The target was a DUF2092 domain-containing protein from Pseudomonas: MKRNLKLFCLLAATASLNVHADDPPATEVVRNPQVINKVIDMGEYLRSLSQFEVTAAVSRDTVLDSGQKIEIASKNTLLVVGHDRLYALSDGDNNTREFFYNGKKLTQYSPYLNYYTTVDAPKTIQETLHLVEQHYGIQVPMEDMFLFGSDQAQIDALQSALYIGPSTVNGQLCDHLAFRQPGVDWQLWITRAEKPLPCKLVITTTDDPSFPQYSAVYRWNLKPVIKPSAFTFTPQKGDVAIALKKTSE

The starting design was a 68-residue minibinder: MRRRRFYLARLGGKEFFVEIDEDDDYQSVTLKDAETGEEIEFEFDERPNAEQLELILKDLIEQLVEKL

The predicted pose of the binder on its target:
């Protein structure tokens, strides 16, 4: 049935192949609007916060050349004030990286390799995250916190949105939601509270035969103690500065 | 006295052309994704030793290869 879709070289055959949409059981196609609204409401609440700290226990599958799937772990921290101050830490099995954004510059620092790079950055966190990835390939941990429910194209691409049920995550009662979109299945746990926060996120890459997963379990502090220097990087003796150039295009 | 070194690095199923261009005062490195042709160039304020340079290059390439 689906295995014959290798005829997707049908791009070369301009035959008006009216391939009926893959005839899955009709009972599986459910885009529950209340589930989608829970993600939107949570994302709006996150973007309304004047400050927060979130830590994540992260687990990520890596597929070796042999096809063997192994798990790599990290503990990530994100500290945010307003729209223009960010500190992030990725403290993982393989490496440790820190990120400092002060509304003007973003610095990525590798404390165990003693090198850093600083780039000019836009005035807001969201603009900065987009531009540094696009121009320099810099990815800041847990940027999803700024994006949940905000991308209408992603919402439109959802093939299913299901309410799975109540679930306890680190002693916190959450609603467990599941989503499917092209190439990705994902699951989100949201606190059962007037002010909804994500409890857990699981992302499964479904267009890789190993179905590698990413998972994050969150702990929140909405009243963090913030030091004045939290968003400013100061080089230590022995740190090496690297000047990055924009990627072409 | 300029020196240029080239080699191919492979990590995470991706290949990168690595060019190291140095003179008495500085060292620059270019990473070029062999499949897409995209380039990242960087320069060091203080010239690292060979071991440190290899570790830094590996860390930068790993960032470019990470899927999430």
């Amino acid at each position: 049935m689906k295995r014959n879709l290798k005829l997707f070289c049908l791009l070369a055959a301009t035959a008006s192949l009216n391939v009926h949409a893959d005839d899955p059981p009709a009972t599986e196609v459910v885009r529950n609007p209340q589930v989608i609204n829970k993600v939107i409401d949570m994302g709006e609440y996150l973007r309304s916060l004047s400050q927060f700290e979130v830590t994540a226990a992260v687990s990520r599958d890596t597929v070796l050349d042999s096809g063997q799937k192994i798990e790599i772990a990290s503990k990530n921290t994100l500290l945010v004030v307003g729209h223009d101050r960010l500190y992030a830490l990725s403290d993982g099995d393989n490496n440790t990286r820190e990120f400092f954004y002060n509304g003007k510059k973003l610095t990525q620092y590798s404390p165990y390799l003693n090198y850093y790079t600083t780039v000019d950055a836009p005035k807001t966190i969201q603009e900065t995250l987009h531009l540094v990835e696009q121009h320099y390939g810099i990815q800041v941990p847990m940027e999803d916190m700024f994006l949940f429910g905000s991308d209408q194209a992603q919402i439109d691409a959802l093939q299913s949105a299901l309410y799975i049920g109540p679930s306890t995550v680190n002693g916190q009662l959450c609603d467990h939601l599941a989503f499917r979109q092209p190439g990705v299945d994902w699951q989100l746990w949201i606190t059962r509270a007037e002010k909804p926060l994500p409890c857990k996120l699981v992302i499964t890459t479904t267009d890789d035969p190993s179905f590698p997963q990413y998972s994050a379990v969150y702990r929140w502090n909405l009243k963090p103690v913030i030091k004045p220097s939290a968003f400013t990087f100061t080089p230590q003796k022995g740190d090496v500065a690297i000047a990055l150039k924009k990627t072409s295009e | 006295m300029r020196r240029r070194r080239f080699y191919l690095a492979r990590l995470g199923g991706k290949e990168f052309f690595v060019e190291i261009d140095e003179d008495d005062d500085y060292q620059s490195v270019t990473l070029k994704d062999a499949e897409t042709g995209e380039e990242i160039e960087f320069e060091f304020d203080e010239r690292p030793n060979a071991e440190q340079l290899e570790l830094i290059l590996k860390d930068l390439i790993e960032q470019l290869v990470e899927k999430l």

All structures and binding outcomes here were computed, not measured.

## Round 1: positions 44 and 59

The binder was mutated from F to L at position 44 and from D to E at position 59. F44 had rested on target I242, while D59 had formed a salt bridge with target R97 and a hydrogen bond with target Y115. In predicted binding, this was a large step backward from the parent, the best design so far.

The mutant could not be placed reliably on the target. Even conservative mutations alter shape and reach, and either might have spoiled the fit.

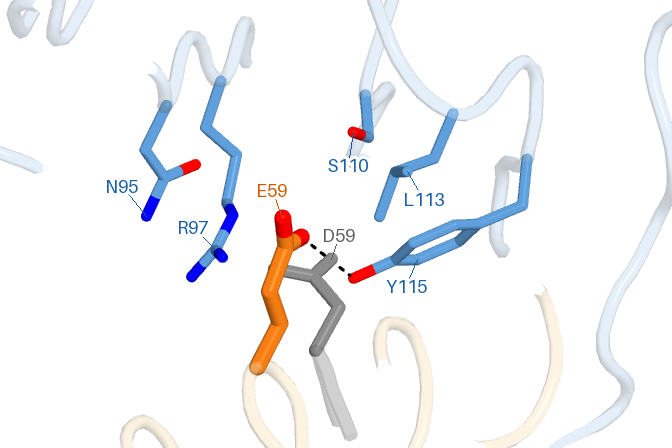
D to E at position 59, with the old side chain gray, the new one orange, and target residues including R97 and Y115 blue. Each close-up shows one of several predicted models, with close polar atoms joined by dashes; the text goes by what most predictions agree on, which may be fewer bonds.

## Round 2: positions 41 and 63

Next came E to D at position 41 and Q to Y at position 63. E41 had paired its backbone with target K245, and Q63 had contacted target R97 and Q108. With these mutations, the complex was predicted to form less readily.

No dependable structure emerged. Aspartate's poor fit to strands or tyrosine's bulk could have been responsible.

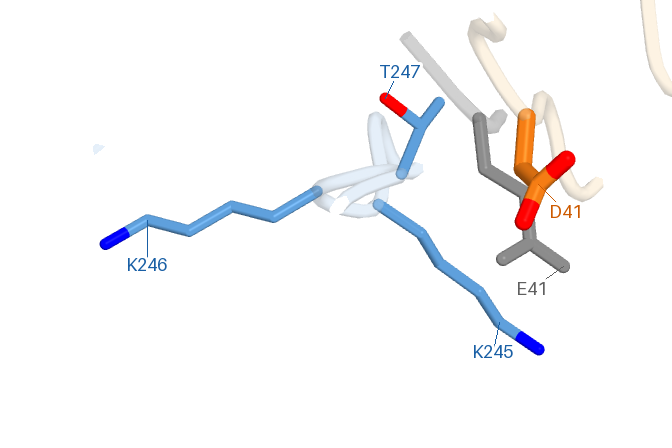
E to D at position 41, with target K245, K246 and T247.

## Round 3: positions 38 and 40

The mutations were E to Y at position 38 and I to L at position 40. E38 had lacked a steady partner, and I40 had only grazed target Y136, L244 and T247. Carrying both, the design was expected to be a stronger binder, and it became the parent.

Y38 and the unchanged Q63 hydrogen-bonded to the backbone of target G137, while L40 settled against target Y136. Together, the mutations probably made better use of a loosely held patch.

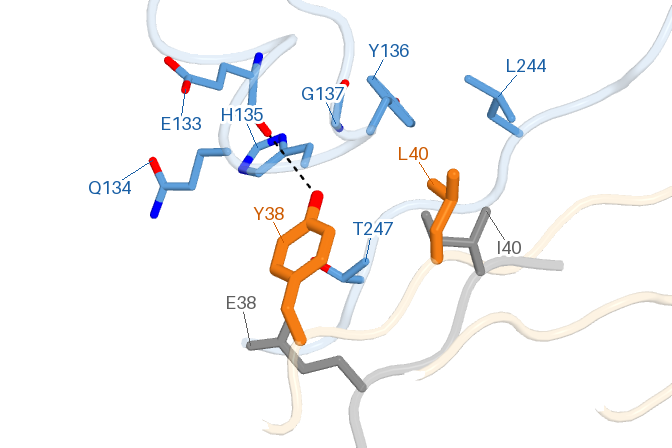
E to Y at position 38 and I to L at position 40, with target Y136, G137 and L244.

## Round 4: positions 29, 58 and 68

This round combined V to A at position 29, K to R at position 58 and L to S at position 68. Only L68 had been in even light contact, with target R60. Computationally, the mutant bound more favorably than the parent and replaced it.

The new residues made almost no contact, so they offered no direct explanation. Elsewhere, binder Y38 gained a hydrogen bond to the target backbone at Q134, as did binder Q52 at target L113 and N114, suggesting a small shift in seating.

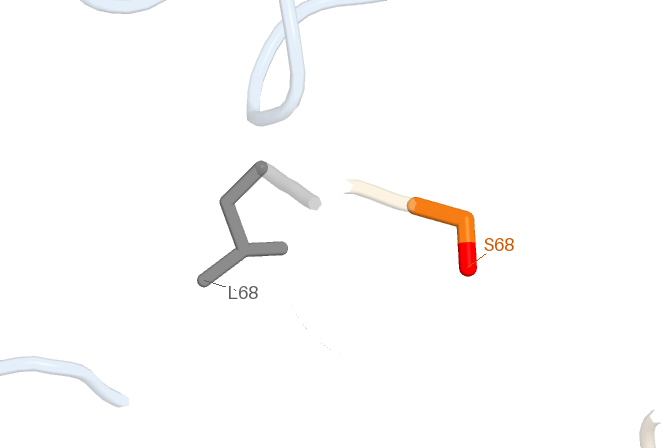
L to S at position 68, with the old binder overlaid on the new pose and no target residue near enough to draw.

## Round 5: positions 66 and 67

The binder's helix received E to V at position 66 and K to Q at position 67. E66 had formed a salt bridge with target R97, and K67 another with target E133. Predicted binding deteriorated versus the parent.

V66 lay against target R60 and Q67 against target Q139, but these neutral contacts apparently could not replace the charge pairs.

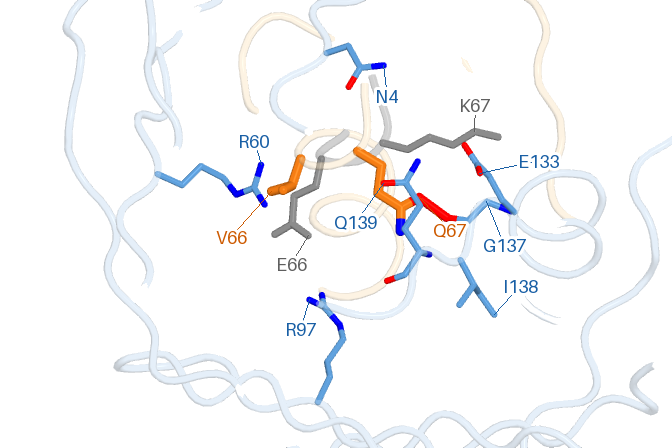
E to V at position 66 and K to Q at position 67, with target R60, R97, E133 and Q139.

## Round 6: positions 45 and 56

D to N at position 45 accompanied I to F at position 56. D45 had paired its backbone with target A241, and I56 had leaned on target Y115. In terms of modelled binding, the pair was a major setback.

The model found no convincing arrangement. Asparagine can make the same backbone bond, so crowding by phenylalanine was a plausible but untested cause.

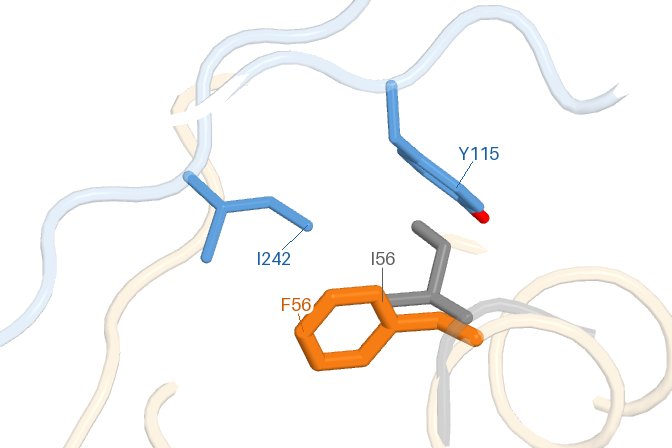
I to F at position 56, with target Y115 and I242.

## Round 7: positions 59 and 66

The mutations were D to Y at position 59 and E to S at position 66. Both acids had formed salt bridges with target R97. Upon their replacement, the complex was predicted to form far less readily.

Its geometry was uncertain, but removing both negative charges beside an arginine probably cost the helix an anchor.

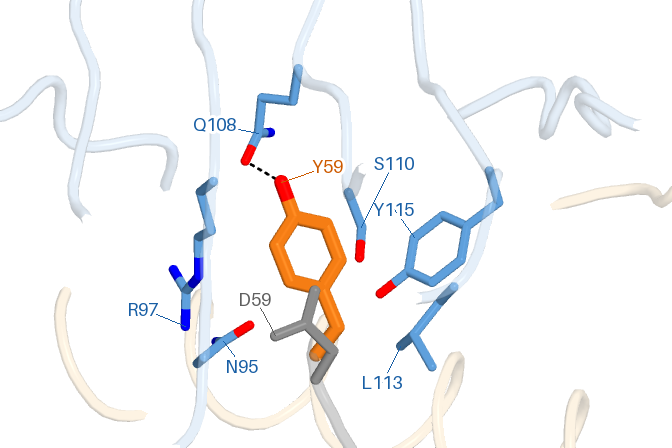
D to Y at position 59, with target R97, Q108, S110 and Y115.

## Round 8: positions 59 and 67

D to S at position 59 was paired with K to I at position 67. D59 had bonded to target R97, S110 and Y115, and K67 to target E133. With this pair, the design was expected to be a much weaker binder than the parent.

No trustworthy pose was found. Glutamate, tyrosine and serine at position 59 had all accompanied large losses, suggesting that aspartate's charge and length both mattered, although none was tested alone.

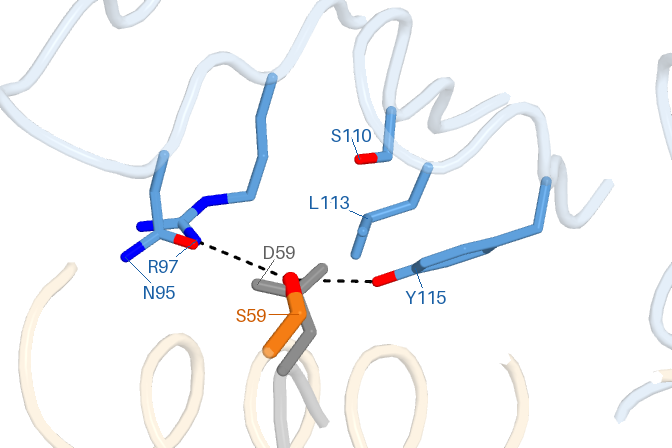
D to S at position 59, with target R97, S110 and Y115.

## Round 9: positions 63 and 67

This round tried Q to L at position 63 and K to T at position 67. Q63 had hydrogen-bonded with target Q108, G137 and Q139, and K67 had paired with target E133. Computationally, the mutant bound far less favorably than the parent.

L63 touched target R97, Q108 and I138 without hydrogen bonding, and T67 lost the salt bridge. Binder Y38 and L40 also lost their hold, so the polar pair may have steadied the whole patch.

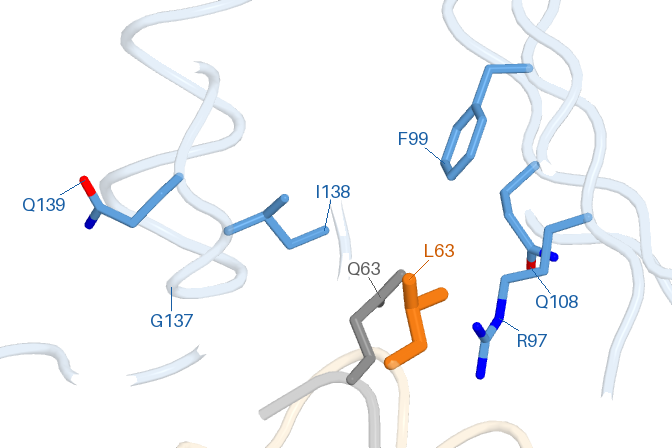
Q to L at position 63, with target R97, Q108 and I138.

## Round 10: positions 39 and 55

Next were E to D at position 39 and L to A at position 55. E39 had brushed target T247 and S248, while L55 had packed against target L113. Modelled binding declined relative to the parent.

D39 remained peripheral, and A55 scarcely reached target L113. The lost hydrophobic packing seemed the likelier cause.

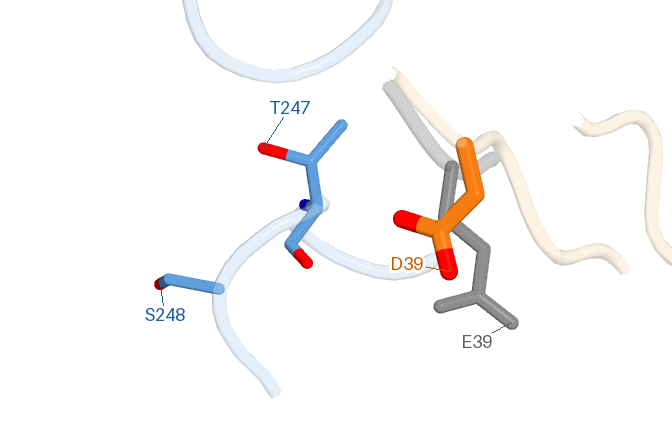
E to D at position 39, with target T247 and S248.

## Round 11: positions 38 and 63

Y to F at position 38 came with Q to A at position 63. Y38 had hydrogen-bonded to target Q134 and G137, and Q63 to target Q108, G137 and Q139. For predicted binding, this was a step backward from the parent.

F38 rested on target Y136, G137 and T247, while A63 made little contact. Hydrogen bonds vanished at both positions, so either could have contributed.

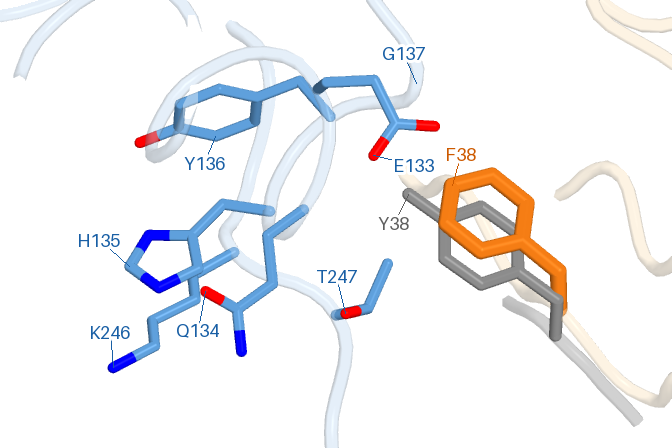
Y to F at position 38, with target Q134, Y136, G137 and T247.

## Round 12: positions 42 and 60

The mutations were F to L at position 42 and L to F at position 60. F42 had covered target I242 and L244, whereas L60 had only skimmed target Y115 and I242. After the swap, the complex was predicted to form more readily, and the mutant became the parent.

L42 kept the same partners, and F60 reached target Y115 and L244. Moving the ring from strand to helix probably filled this hydrophobic space better, even though binder Y38 lost its hydrogen bonds.

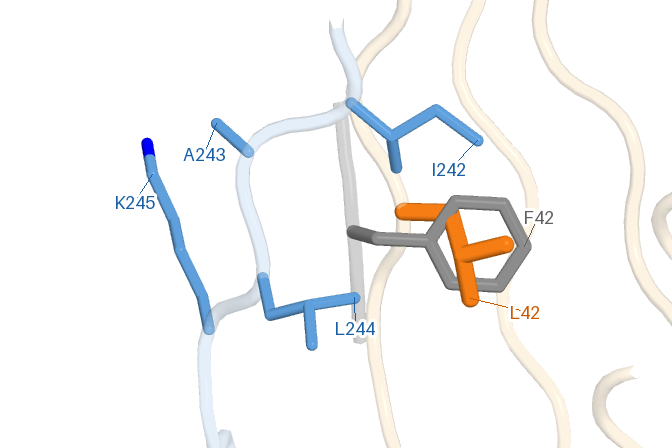
F to L at position 42, with target I242 and L244.

## Round 13: positions 45 and 48

A binder loop received D to A at position 45 and P to V at position 48. D45 had bonded to the backbone of target A241, and P48 had made no lasting contact. Carrying these mutations, the design was a stronger predicted binder and took over as parent.

A45 preserved the backbone pairing, while V48 and the unchanged E46 met target V240. Replacing proline may have freed the loop to reach this nonpolar surface, though alanine could also have helped.

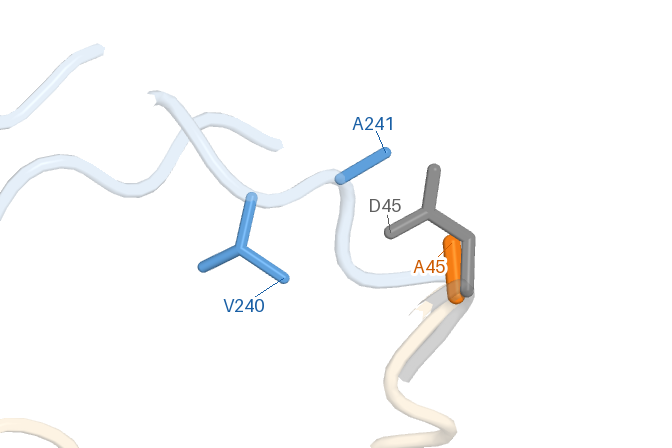
D to A at position 45, with target V240 and A241.

## Round 14: positions 38 and 46

Y to F at position 38 returned, now with E to D at position 46. Y38 had hydrogen-bonded to the target backbone at H135 and Y136, and E46 had lain against target V240. Computationally, the mutant bound comparably to the parent, which was retained.

F38 nestled against target H135, Y136 and K246, while D46 hardly reached target V240. The hydroxyl seemed dispensable here, hinting that position 63 drove the loss in round 11.

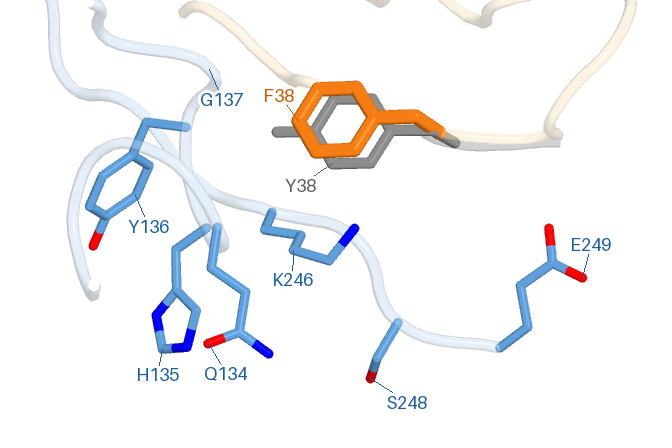
Y to F at position 38, with target H135, Y136 and K246.

## Round 15: positions 45 and 63

This round combined A to G at position 45 with Q to G at position 63. A45 had contacted target A241, and Q63 had engaged target R97, Q108 and G137 through Q139. Predicted binding fell below the parent's.

G45 kept its backbone bond but lost its packing, and G63 made only glancing contact. Lost side-chain contacts and glycine's flexibility, especially costly in a helix, were likely reasons.

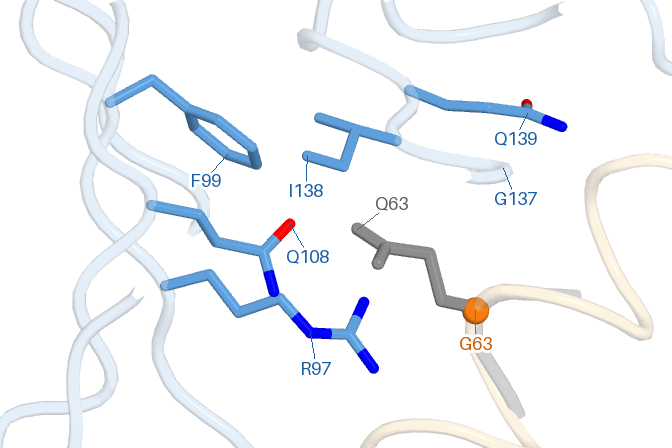
Q to G at position 63, with target R97, Q108, G137 and Q139.

## What the target wants

The best design came from round 13 and carried the mutations of rounds 3, 4, 12 and 13. It was predicted to bind far better than the start.

Its sequence was: MRRRRFYLARLGGKEFFVEIDEDDDYQSATLKDAETGYELELEFAERVNAEQLELILRDFIEQLVEKS

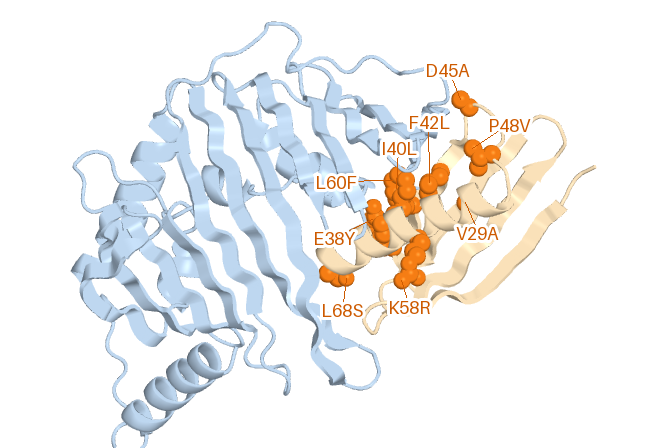
The final complex, with the target pale blue, the binder pale orange, and side chains that differ from the start as orange spheres.

The predictions favored a binder whose backbone at positions 41, 43 and 45 paired with target K245, A243 and A241. Around this pairing they favored nonpolar packing: an aromatic ring at 38 and leucine at 40 near target Y136, L42 and F44 on target I242, and V48 on target V240. The helix added L55 on target L113, with I56 and F60 on target Y115.

They also favored polar anchors along the helix: a short acid at 59 for target R97, glutamine at 63 for target Q108 and Q139, an acid at 66 near target R60 or R97, and lysine at 67 near target E133. Because mutations always came in groups, these individual preferences remained inferences. The changes to avoid were those that accompanied predicted losses, chiefly replacing these anchors, shrinking binder F44 or L55, or enlarging binder I56.